The starting design was an antibody Fv modelled against a MerR-family transcriptional regulator from Actinomycetes.

Target sequence: MSEEQIIACALGGDEQADRTEQWRRLLTTAIRSEPVREGIRFVLPVEMSGQIATLAVAEQRCCPFFDFTLRLADGRLAFEVRAPAQAATLVADLFGT

Starting design: VH: EVKLEESGGGLVQPGGSMKLSCVASGFTYSFPYMNWVRQSPEKGLEWVAEISKFGDEVGTHYAESVKGRFTISRDDSKSSVYLQMNNLRPEDTGIYYCTRDDYRPFAYWGQGTLVTVSA VL: DIVLTQSPASLAVSLGQRATISCRASESVKKFFQDDLNWFQQKPGQPPKLLIYSASNLASGVPARFSGSGSGTDFSLNIHPMEEDDIAMYFCQQLFEAPFTFGGGTKLEIK

Predicted structure:
Amino acid sequence: MSEEQIIACALGGDEQADRTEQWRRLLTTAIRSEPVREGIRFVLPVEMSGQIATLAVAEQRCCPFFDFTLRLADGRLAFEVRAPAQAATLVADLFGT
Amino acid sequence: EVKLEESGGGLVQPGGSMKLSCVASGFTYSFPYMNWVRQSPEKGLEWVAEISKFGDEVGTHYAESVKGRFTISRDDSKSSVYLQMNNLRPEDTGIYYCTRDDYRPFAYWGQGTLVTVSA
Amino acid sequence: DIVLTQSPASLAVSLGQRATISCRASESVKKFFQDDLNWFQQKPGQPPKLLIYSASNLASGVPARFSGSGSGTDFSLNIHPMEEDDIAMYFCQQLFEAPFTFGGGTKLEIK
């Protein structure tokens, strides 16, 4: 018999709302945003890289199934967040879909 | 000074082919997104195609009206983007602009190149 | 496809007065944390020029008399005070999803 796989983030309701607002403040600076396979890509000014990386580290500690990519190239930050399909609702909640 | 220059437009018969070029100069960096937008009196401004590049990942998107007939491509070593147009129709007539983002979407436009598809 | 409906199609405004141009989207263009709605100005014989991006952000070099507002499906471009240099066509564009559609345009003239 197989167990149902459970994907859970450690954030409670108030903490999740606060985390969503932290992401909002940073990601509202995006030049472009678009869906990618299993996630979202944001293209941001390269100057945002430090703050994005700091928050991404904190997010991964709470939600270890997030796969973050930060590509600094051509004066831009390409920030991508991917997660298993089971976490799609959480991705939508945290990254403002 | 930054600049986009389109070329390659002209008169072509229905069913014909044409390749447009856009050369970017004066920019410090290449940019992930390049676009073609066309304009005609009858249809106004109409987005045609986008090409994106993130490292080795290249993506393309097309307006439904040109899908299968047009191909967007880029050569970052020549600071160029191209639009190969096949099986041209009279409704493809218009001024074709290449566009590029800065830290703002669609911030730079070339002067355009006229494409006329007429028997 | 998201249809953008501009109104009015033509507008005449006296110098120094306020011009207001509307853009309505057939569905919400709010994505993540932004309204992906841009405004362009086009003068005869010229390419479009970006005025406003993400509904309300003024592009570099654009005079402060231009402003954008709105959210979701209903957006406005305001010009106050109206000057002769503002005679042009104005277009909205959504960047929410491909195809990145444009409005039909609004011709702005001096009354």

All structures and outcomes here were computed, and no affinity was measured. Binder residues are marked HC (heavy chain) or LC (light chain), and unmarked residues belong to the target. Numbering runs sequentially along each chain.

The heavy chain lay across the target's strands. HC Tyr33 and HC Phe54 met at Val43, HC Glu50 and HC Asp101 formed salt bridges with Arg32, and HC Glu57 paired with Arg41. HC Tyr29 and HC Phe31 covered the stretch from Asp74 to Arg76. The light chain's first binding loop reached the helices and C-terminal tail through LC Phe32 and LC Phe33, while LC Leu95 rested against Arg32. Each round was compared with the working design, the best found up to that point.

## Round 1: HC Y33D / LC Q34M

HC Tyr33 lay against Arg32, Glu34 and Val43 and hydrogen-bonded to Glu34, while LC Gln34 bonded to the backbone of Thr28 and Ala30. With aspartate and methionine in their places, computed binding went down sharply, and no reliable pose emerged. An acid beside Glu34 may have been repelled, although the two mutations were not separated.

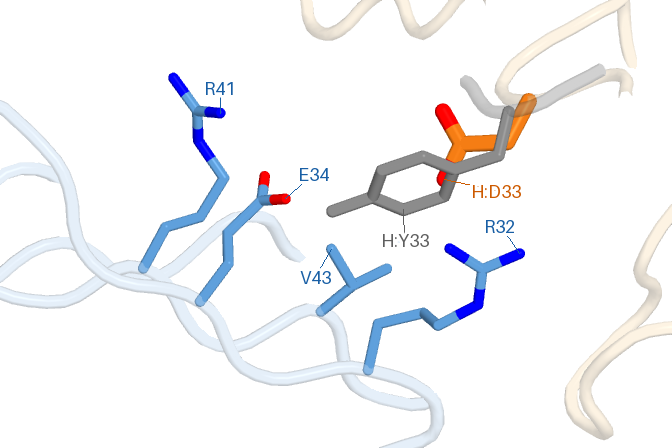
HC Y33D, laid onto the earlier pose, is shown with the old side chain gray, the new one orange, and target Arg32, Glu34, Arg41 and Val43 blue. In every panel, a dashed line is a polar contact in that particular model; the discussion ignores those that don't recur across predictions.

## Round 2: LC Q34K

Lysine replaced LC Gln34, which touched Thr28 and bonded to its backbone and that of Ala30. Computed binding held about level, and the working design stayed as it was. The lysine kept only the Ala30 bond, suggesting that the Thr28 contacts were dispensable.

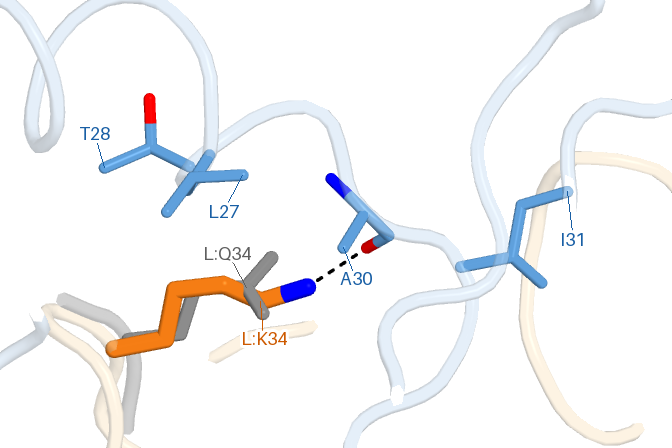
LC Q34K is shown with target Leu27, Thr28, Ala30 and Ile31.

## Round 3: HC F54D

HC Phe54, whose ring covered Arg41, Val43 and Ala78, became aspartate. This sent computed binding far down, leaving no dependable model of the complex. Although an acid could in principle pair with Arg41, the patch probably needed a broad nonpolar side chain over its valine and alanine.

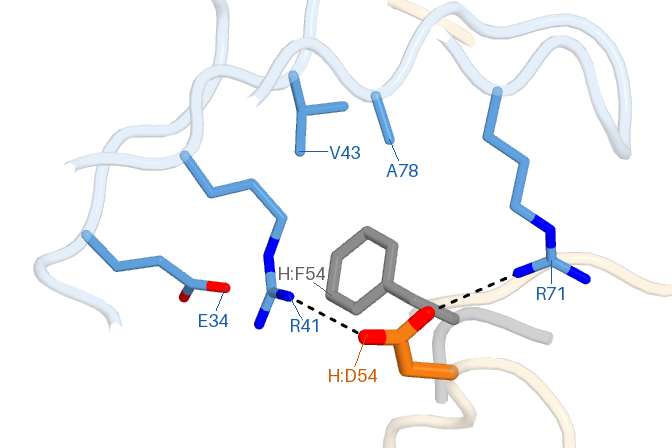
HC F54D appears beside target Arg41, Val43, Arg71 and Ala78.

## Round 4: HC E57Y / LC L95H

HC Glu57 formed a salt bridge with Arg41 while sitting near the like-charged Glu80, and LC Leu95 leaned on Arg32. Computed binding dropped steeply with tyrosine and histidine there, and the binder could not be placed with confidence. The missing charge, the more polar neighbour for Arg32, or both could have been responsible.

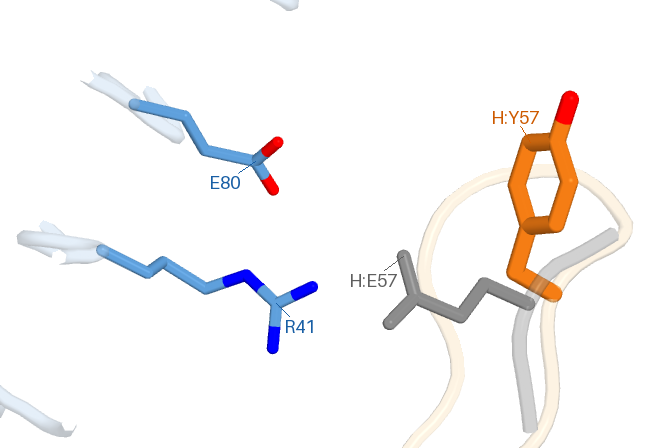
HC E57Y is overlaid on the earlier pose near target Arg41 and Glu80.

## Round 5: LC L95N

LC Leu95, in contact with Arg32, was changed alone to asparagine. A large fall in computed binding followed, with no trustworthy pose. Asparagine is close to leucine in size but polar, so the position seemed to need a nonpolar surface against the arginine. That reading also fitted the histidine in round 4.

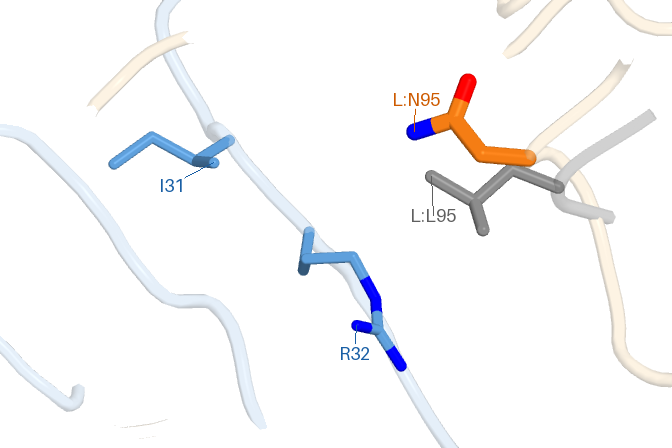
LC L95N is drawn with target Ile31 and Arg32.

## Round 6: HC G55A / LC F33L

HC Gly55 only grazed Arg71, whereas LC Phe33 nestled among Trp23, Arg24, Leu27, Phe95 and Gly96. Substituting alanine and leucine took computed binding down heavily and left the pose uncertain. Leucine may have filled the aromatic site poorly, or alanine may have strained a loop that relied on glycine's flexibility.

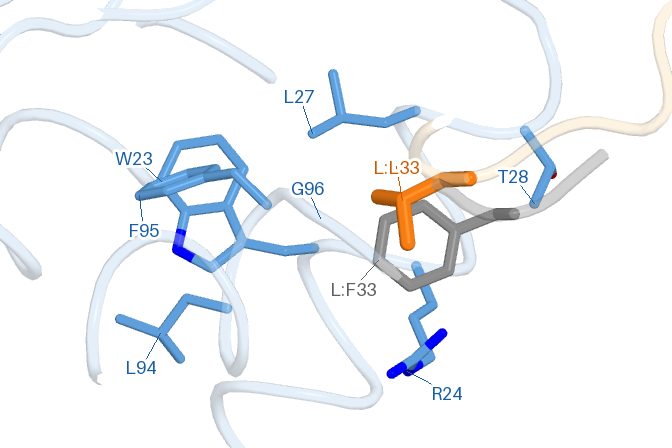
LC F33L is shown among target Trp23, Arg24, Leu27, Phe95 and Gly96.

## Round 7: HC Y29F/D101E

HC Tyr29 rested on Asp74 and Gly75, and HC Asp101 paired with Arg32. After these two conservative mutations, computed binding went down. HC Phe29 made no steady contact, and HC Glu101 turned to Arg76, forming a salt bridge and a backbone hydrogen bond. The new pairing apparently did not make up for what was lost at Arg32, at the Asp74 loop, or both.

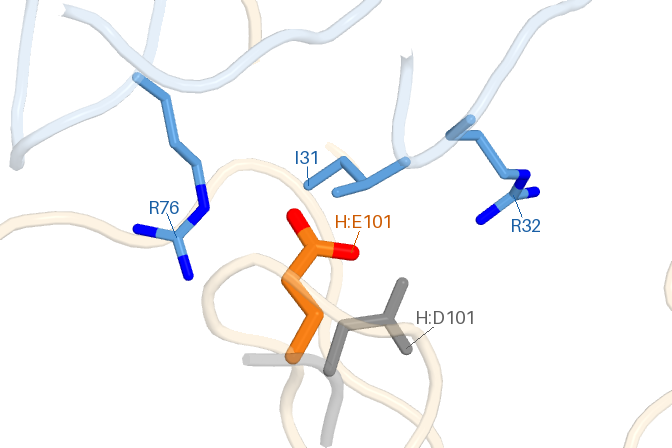
HC D101E appears with target Ile31, Arg32 and Arg76.

## Round 8: HC F31Y

This mutation added a hydroxyl to HC Phe31, which lay against Arg76. Computed binding went up, and the variant became the working design. The tyrosine touched the same residue, so the contacts did not explain the gain. A more polar ring may simply have suited the charged surroundings.

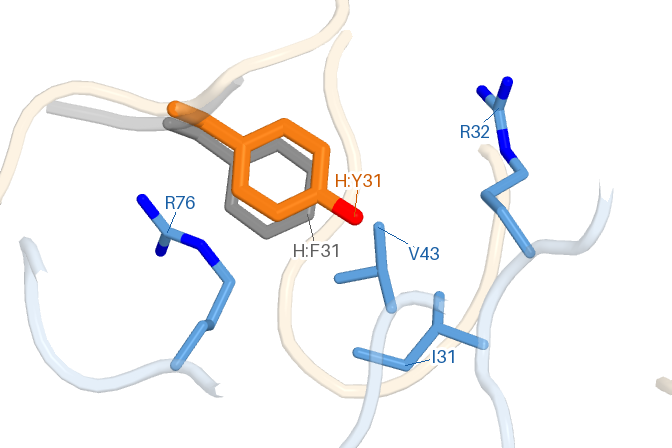
HC F31Y is drawn near target Ile31, Arg32, Val43 and Arg76.

## Round 9: HC F54L / LC F32L

Two phenylalanines became leucines. HC Phe54 covered Arg41, Val43 and Ala78, and in the current model LC Phe32 shared a backbone hydrogen bond with Gly96. Computed binding fell a long way, and no convincing pose remained. Together with round 3, this cast suspicion on the loss of the HC Phe54 ring, without clearing the light-chain mutation.

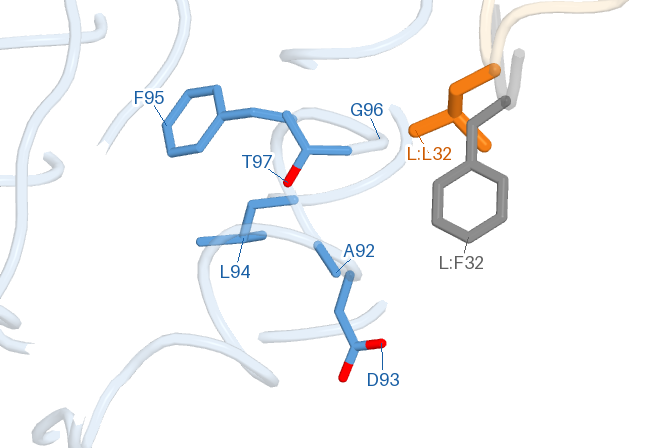
LC F32L is shown beside the target stretch from Ala92 to Thr97.

## Round 10: HC Y29G/Y103F

HC Tyr29 contacted Asp74 and Gly75, and HC Tyr103 lay on Ile31 and Pro45. Changing them to glycine and phenylalanine drove computed binding far down, with no settled pose. Glycine removed a whole ring and could have loosened the loop, making it the likelier cause, though neither mutation was tested alone.

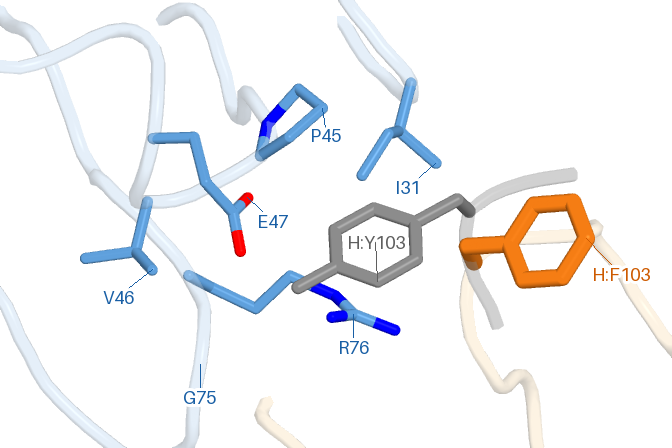
HC Y103F appears with target Ile31, Pro45, Glu47 and Arg76.

## Round 11: HC S30P/Y103D

Proline replaced HC Ser30, which hardly reached Asp74, and aspartate replaced HC Tyr103 on Ile31 and Pro45. Computed binding rose, and both mutations were carried forward. HC Pro30 now pressed against Asp74, while HC Asp103 traded the ring's contacts for a salt bridge with Arg76. Either a stiffer loop or a better charge match could have helped.

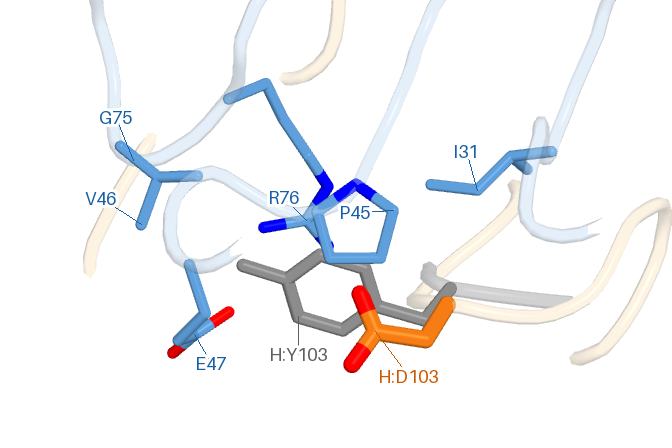
HC Y103D is shown near target Ile31, Pro45, Glu47 and Arg76.

## Round 12: HC Y33F

HC Tyr33, which touched Arg32, Glu34 and Val43 and hydrogen-bonded to Glu34, had its hydroxyl removed. There was little change in computed binding, and tyrosine was retained. The phenylalanine stayed against Arg32 and Glu34 without the hydrogen bond or the Val43 contact. Set beside round 1, this suggested that the ring mattered more than the hydroxyl.

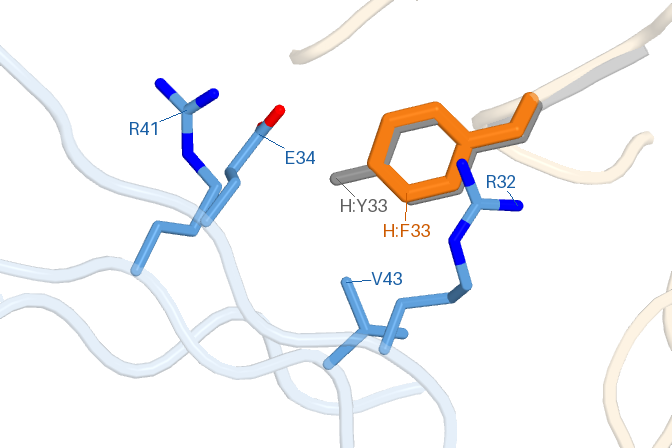
HC Y33F is drawn with target Arg32, Glu34, Arg41 and Val43.

## Round 13: HC Y31I/P105W

HC Tyr31, lying against Arg76, became isoleucine, and HC Pro105, at the fringe of Ile31 and Arg32, became tryptophan. Computed binding went down by a wide margin. The tryptophan contacted both neighbours and bonded to the Ile31 backbone, but HC Ile31 had no stable partner. Arg76 switched its salt bridge from HC Asp103 to HC Asp102, and HC Phe54 lost touch with Arg41. The missing ring or the added bulk may have unsettled the wider interface.

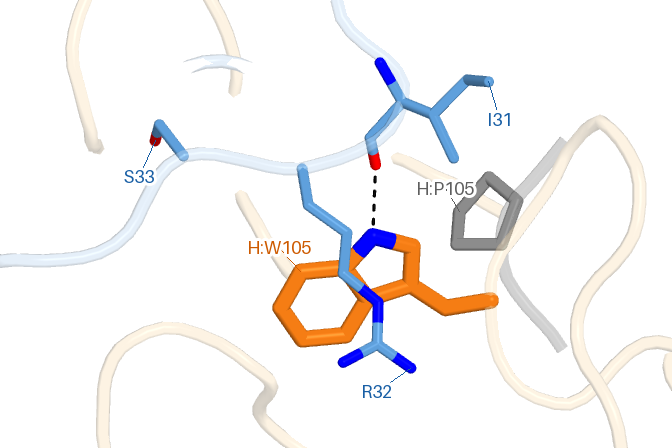
HC P105W appears beside target Ile31, Arg32 and Ser33.

## Round 14: LC F32Y/Q34K

In the working design, LC Phe32 sat on Ser33, Glu34, Ile40 and Phe42, and LC Gln34 bonded to the backbone of Thr28 and Ala30. Tyrosine and lysine brought computed binding up, and both were kept. LC Tyr32 preserved the ring's contacts and added Thr97 and a backbone bond with Gly96. LC Lys34 touched Thr28 and retained the Ala30 bond. Lysine alone had made little difference in round 2, which pointed toward the tyrosine, although that test used an earlier design.

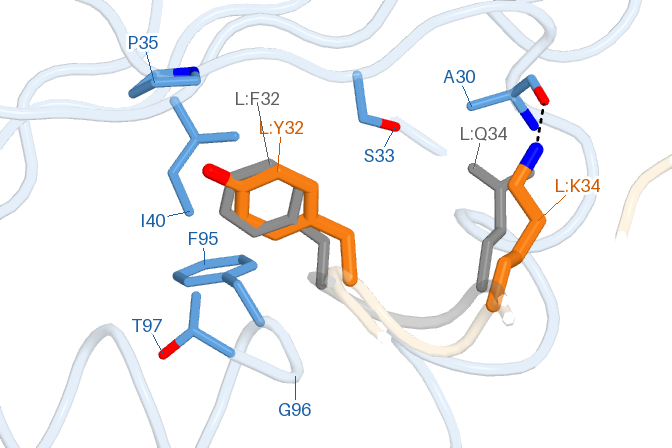
LC F32Y/Q34K is shown with target Ala30, Ser33, Ile40, Gly96 and Thr97.

## Round 15: LC Y32I

Isoleucine replaced LC Tyr32, which contacted Ser33, Glu34, Ile40, Phe42 and Thr97 and bonded to Gly96. Computed binding was essentially unchanged, so tyrosine remained. The isoleucine settled against Asp93 and Gly96. Among other shifts, LC Lys31 gained a hydrogen bond to Ser33, while LC Phe33 lost Thr20 and Trp23. The loop seemed able to adopt another, comparable arrangement without this ring.

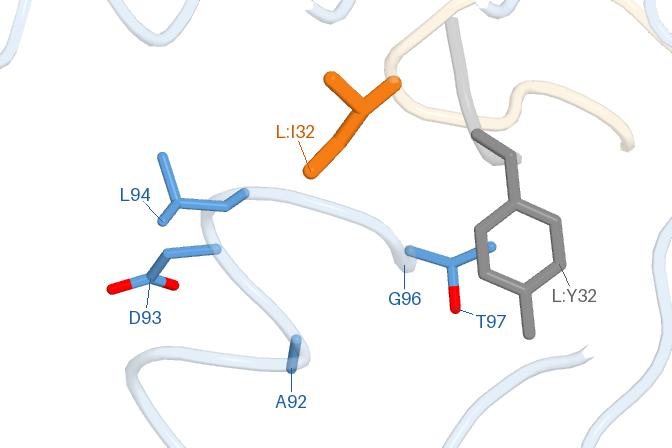
LC Y32I is drawn near target Asp93, Gly96 and Thr97, with the old binder laid onto the new pose.

## Round 16: HC F106L

HC Phe106, which only brushed Arg32, was changed to leucine. Computed binding stayed about where it was, and the mutation was not adopted. Leucine made equally marginal contact, consistent with a position that contributed little directly to the interface.

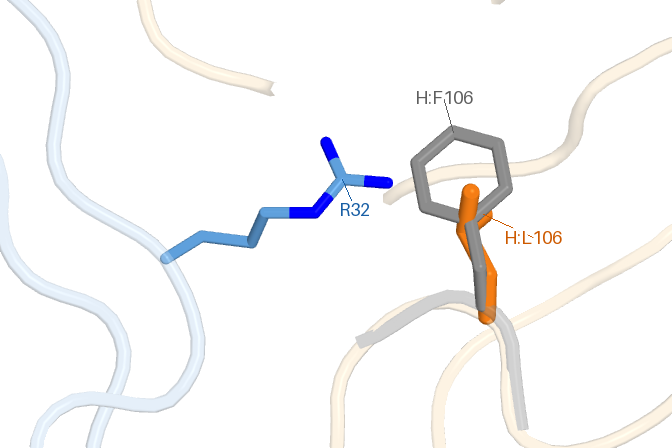
HC F106L appears with target Arg32.

## Round 17: HC D103N/R104G

HC Asp103 held the salt bridge to Arg76, and HC Arg104 scarcely met Ile31. With asparagine and glycine there, computed binding remained roughly level, and the working design stood. Both new residues only skimmed Ile31. The salt bridge therefore looked dispensable, unless removing the neighbouring positive charge had offset its loss.

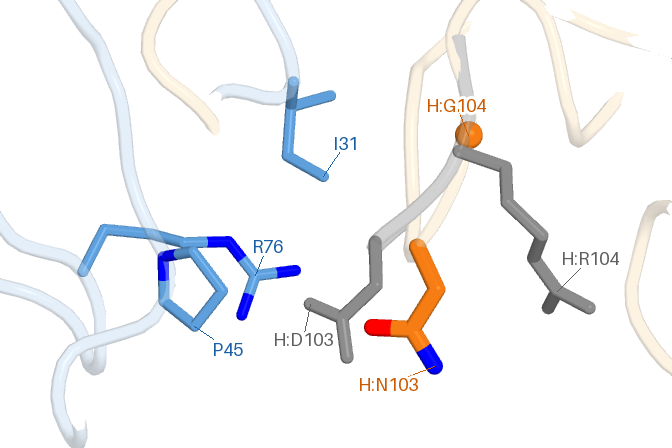
HC D103N/R104G is shown with target Ile31, Pro45 and Arg76.

## Round 18: HC E50R/F54L

HC Glu50, paired with Arg32 and close to Glu34, became arginine, while HC Phe54 on Arg41, Val43 and Ala78 became leucine. Computed binding went down severely, and no reliable pose was found. Reversing the charge probably set up repulsion with Arg32, but HC F54L had also been part of the large loss in round 9, so either could have sufficed.

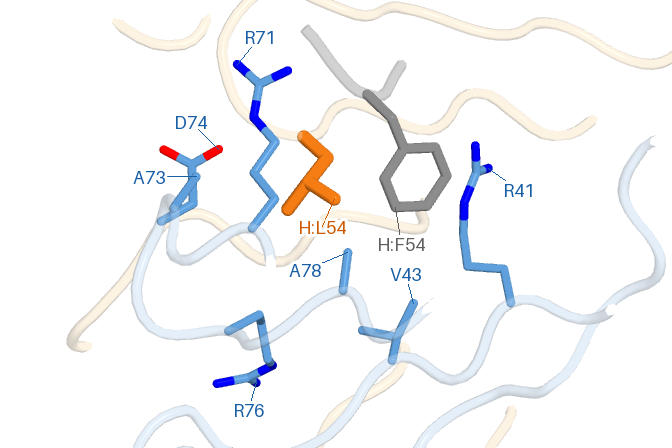
HC F54L is drawn among target Arg41, Val43, Arg71 and Ala78.

## The resulting design

The best design overall came from round 14 and carried HC S30P/F31Y/Y103D and LC F32Y/Q34K. Its computed binding was far above that of the starting design, and its interface was predicted with moderate confidence.

Final sequence: VH: EVKLEESGGGLVQPGGSMKLSCVASGFTYPYPYMNWVRQSPEKGLEWVAEISKFGDEVGTHYAESVKGRFTISRDDSKSSVYLQMNNLRPEDTGIYYCTRDDDRPFAYWGQGTLVTVSA VL: DIVLTQSPASLAVSLGQRATISCRASESVKKYFKDDLNWFQQKPGQPPKLLIYSASNLASGVPARFSGSGSGTDFSLNIHPMEEDDIAMYFCQQLFEAPFTFGGGTKLEIK

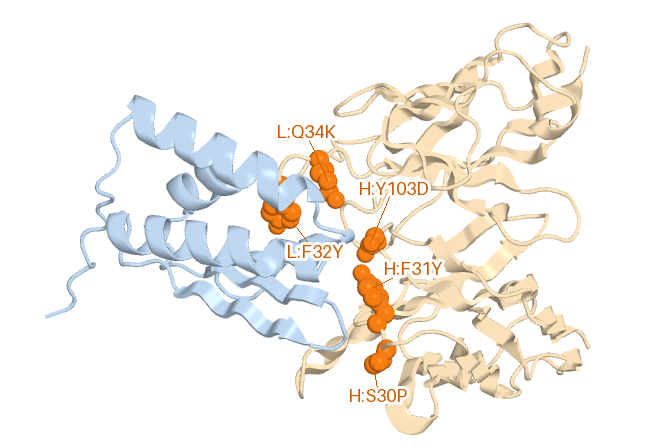
The whole complex is shown with the target pale blue, the binder pale orange, and the side chains that differ from the start as orange spheres.

The predictions favored a binder that surrounded Arg32 with both acids and nonpolar surface: HC Glu50 and HC Asp101, an aromatic ring at HC position 33, and LC Leu95. They also favored HC Phe54 over Arg41, Val43 and Ala78. Single mutations supported HC Phe54 and LC Leu95 directly. The case for the two acids, for HC Glu57 beside Arg41 and for LC Phe33 against the helices rested on paired mutations.

Along Asp74 to Arg76, the preferred run was HC Tyr29, HC Pro30 and HC Tyr31, with HC F31Y the only gain traced to one mutation. There was more freedom at LC position 32, where isoleucine matched tyrosine, at LC position 34, which took glutamine or lysine, and at HC positions 103, 104 and 106.

The predictions argued against small polar residues at HC position 54 or LC position 95. Less directly, they discouraged placing like charges opposite Arg32 or Glu34 and removing the rings at HC positions 29, 31 and 33 or LC position 33. New contacts did not raise computed binding in the variants that gave up HC Asp101 or HC Tyr31, so the safer predicted course was to preserve these acids and rings and adjust the residues around them.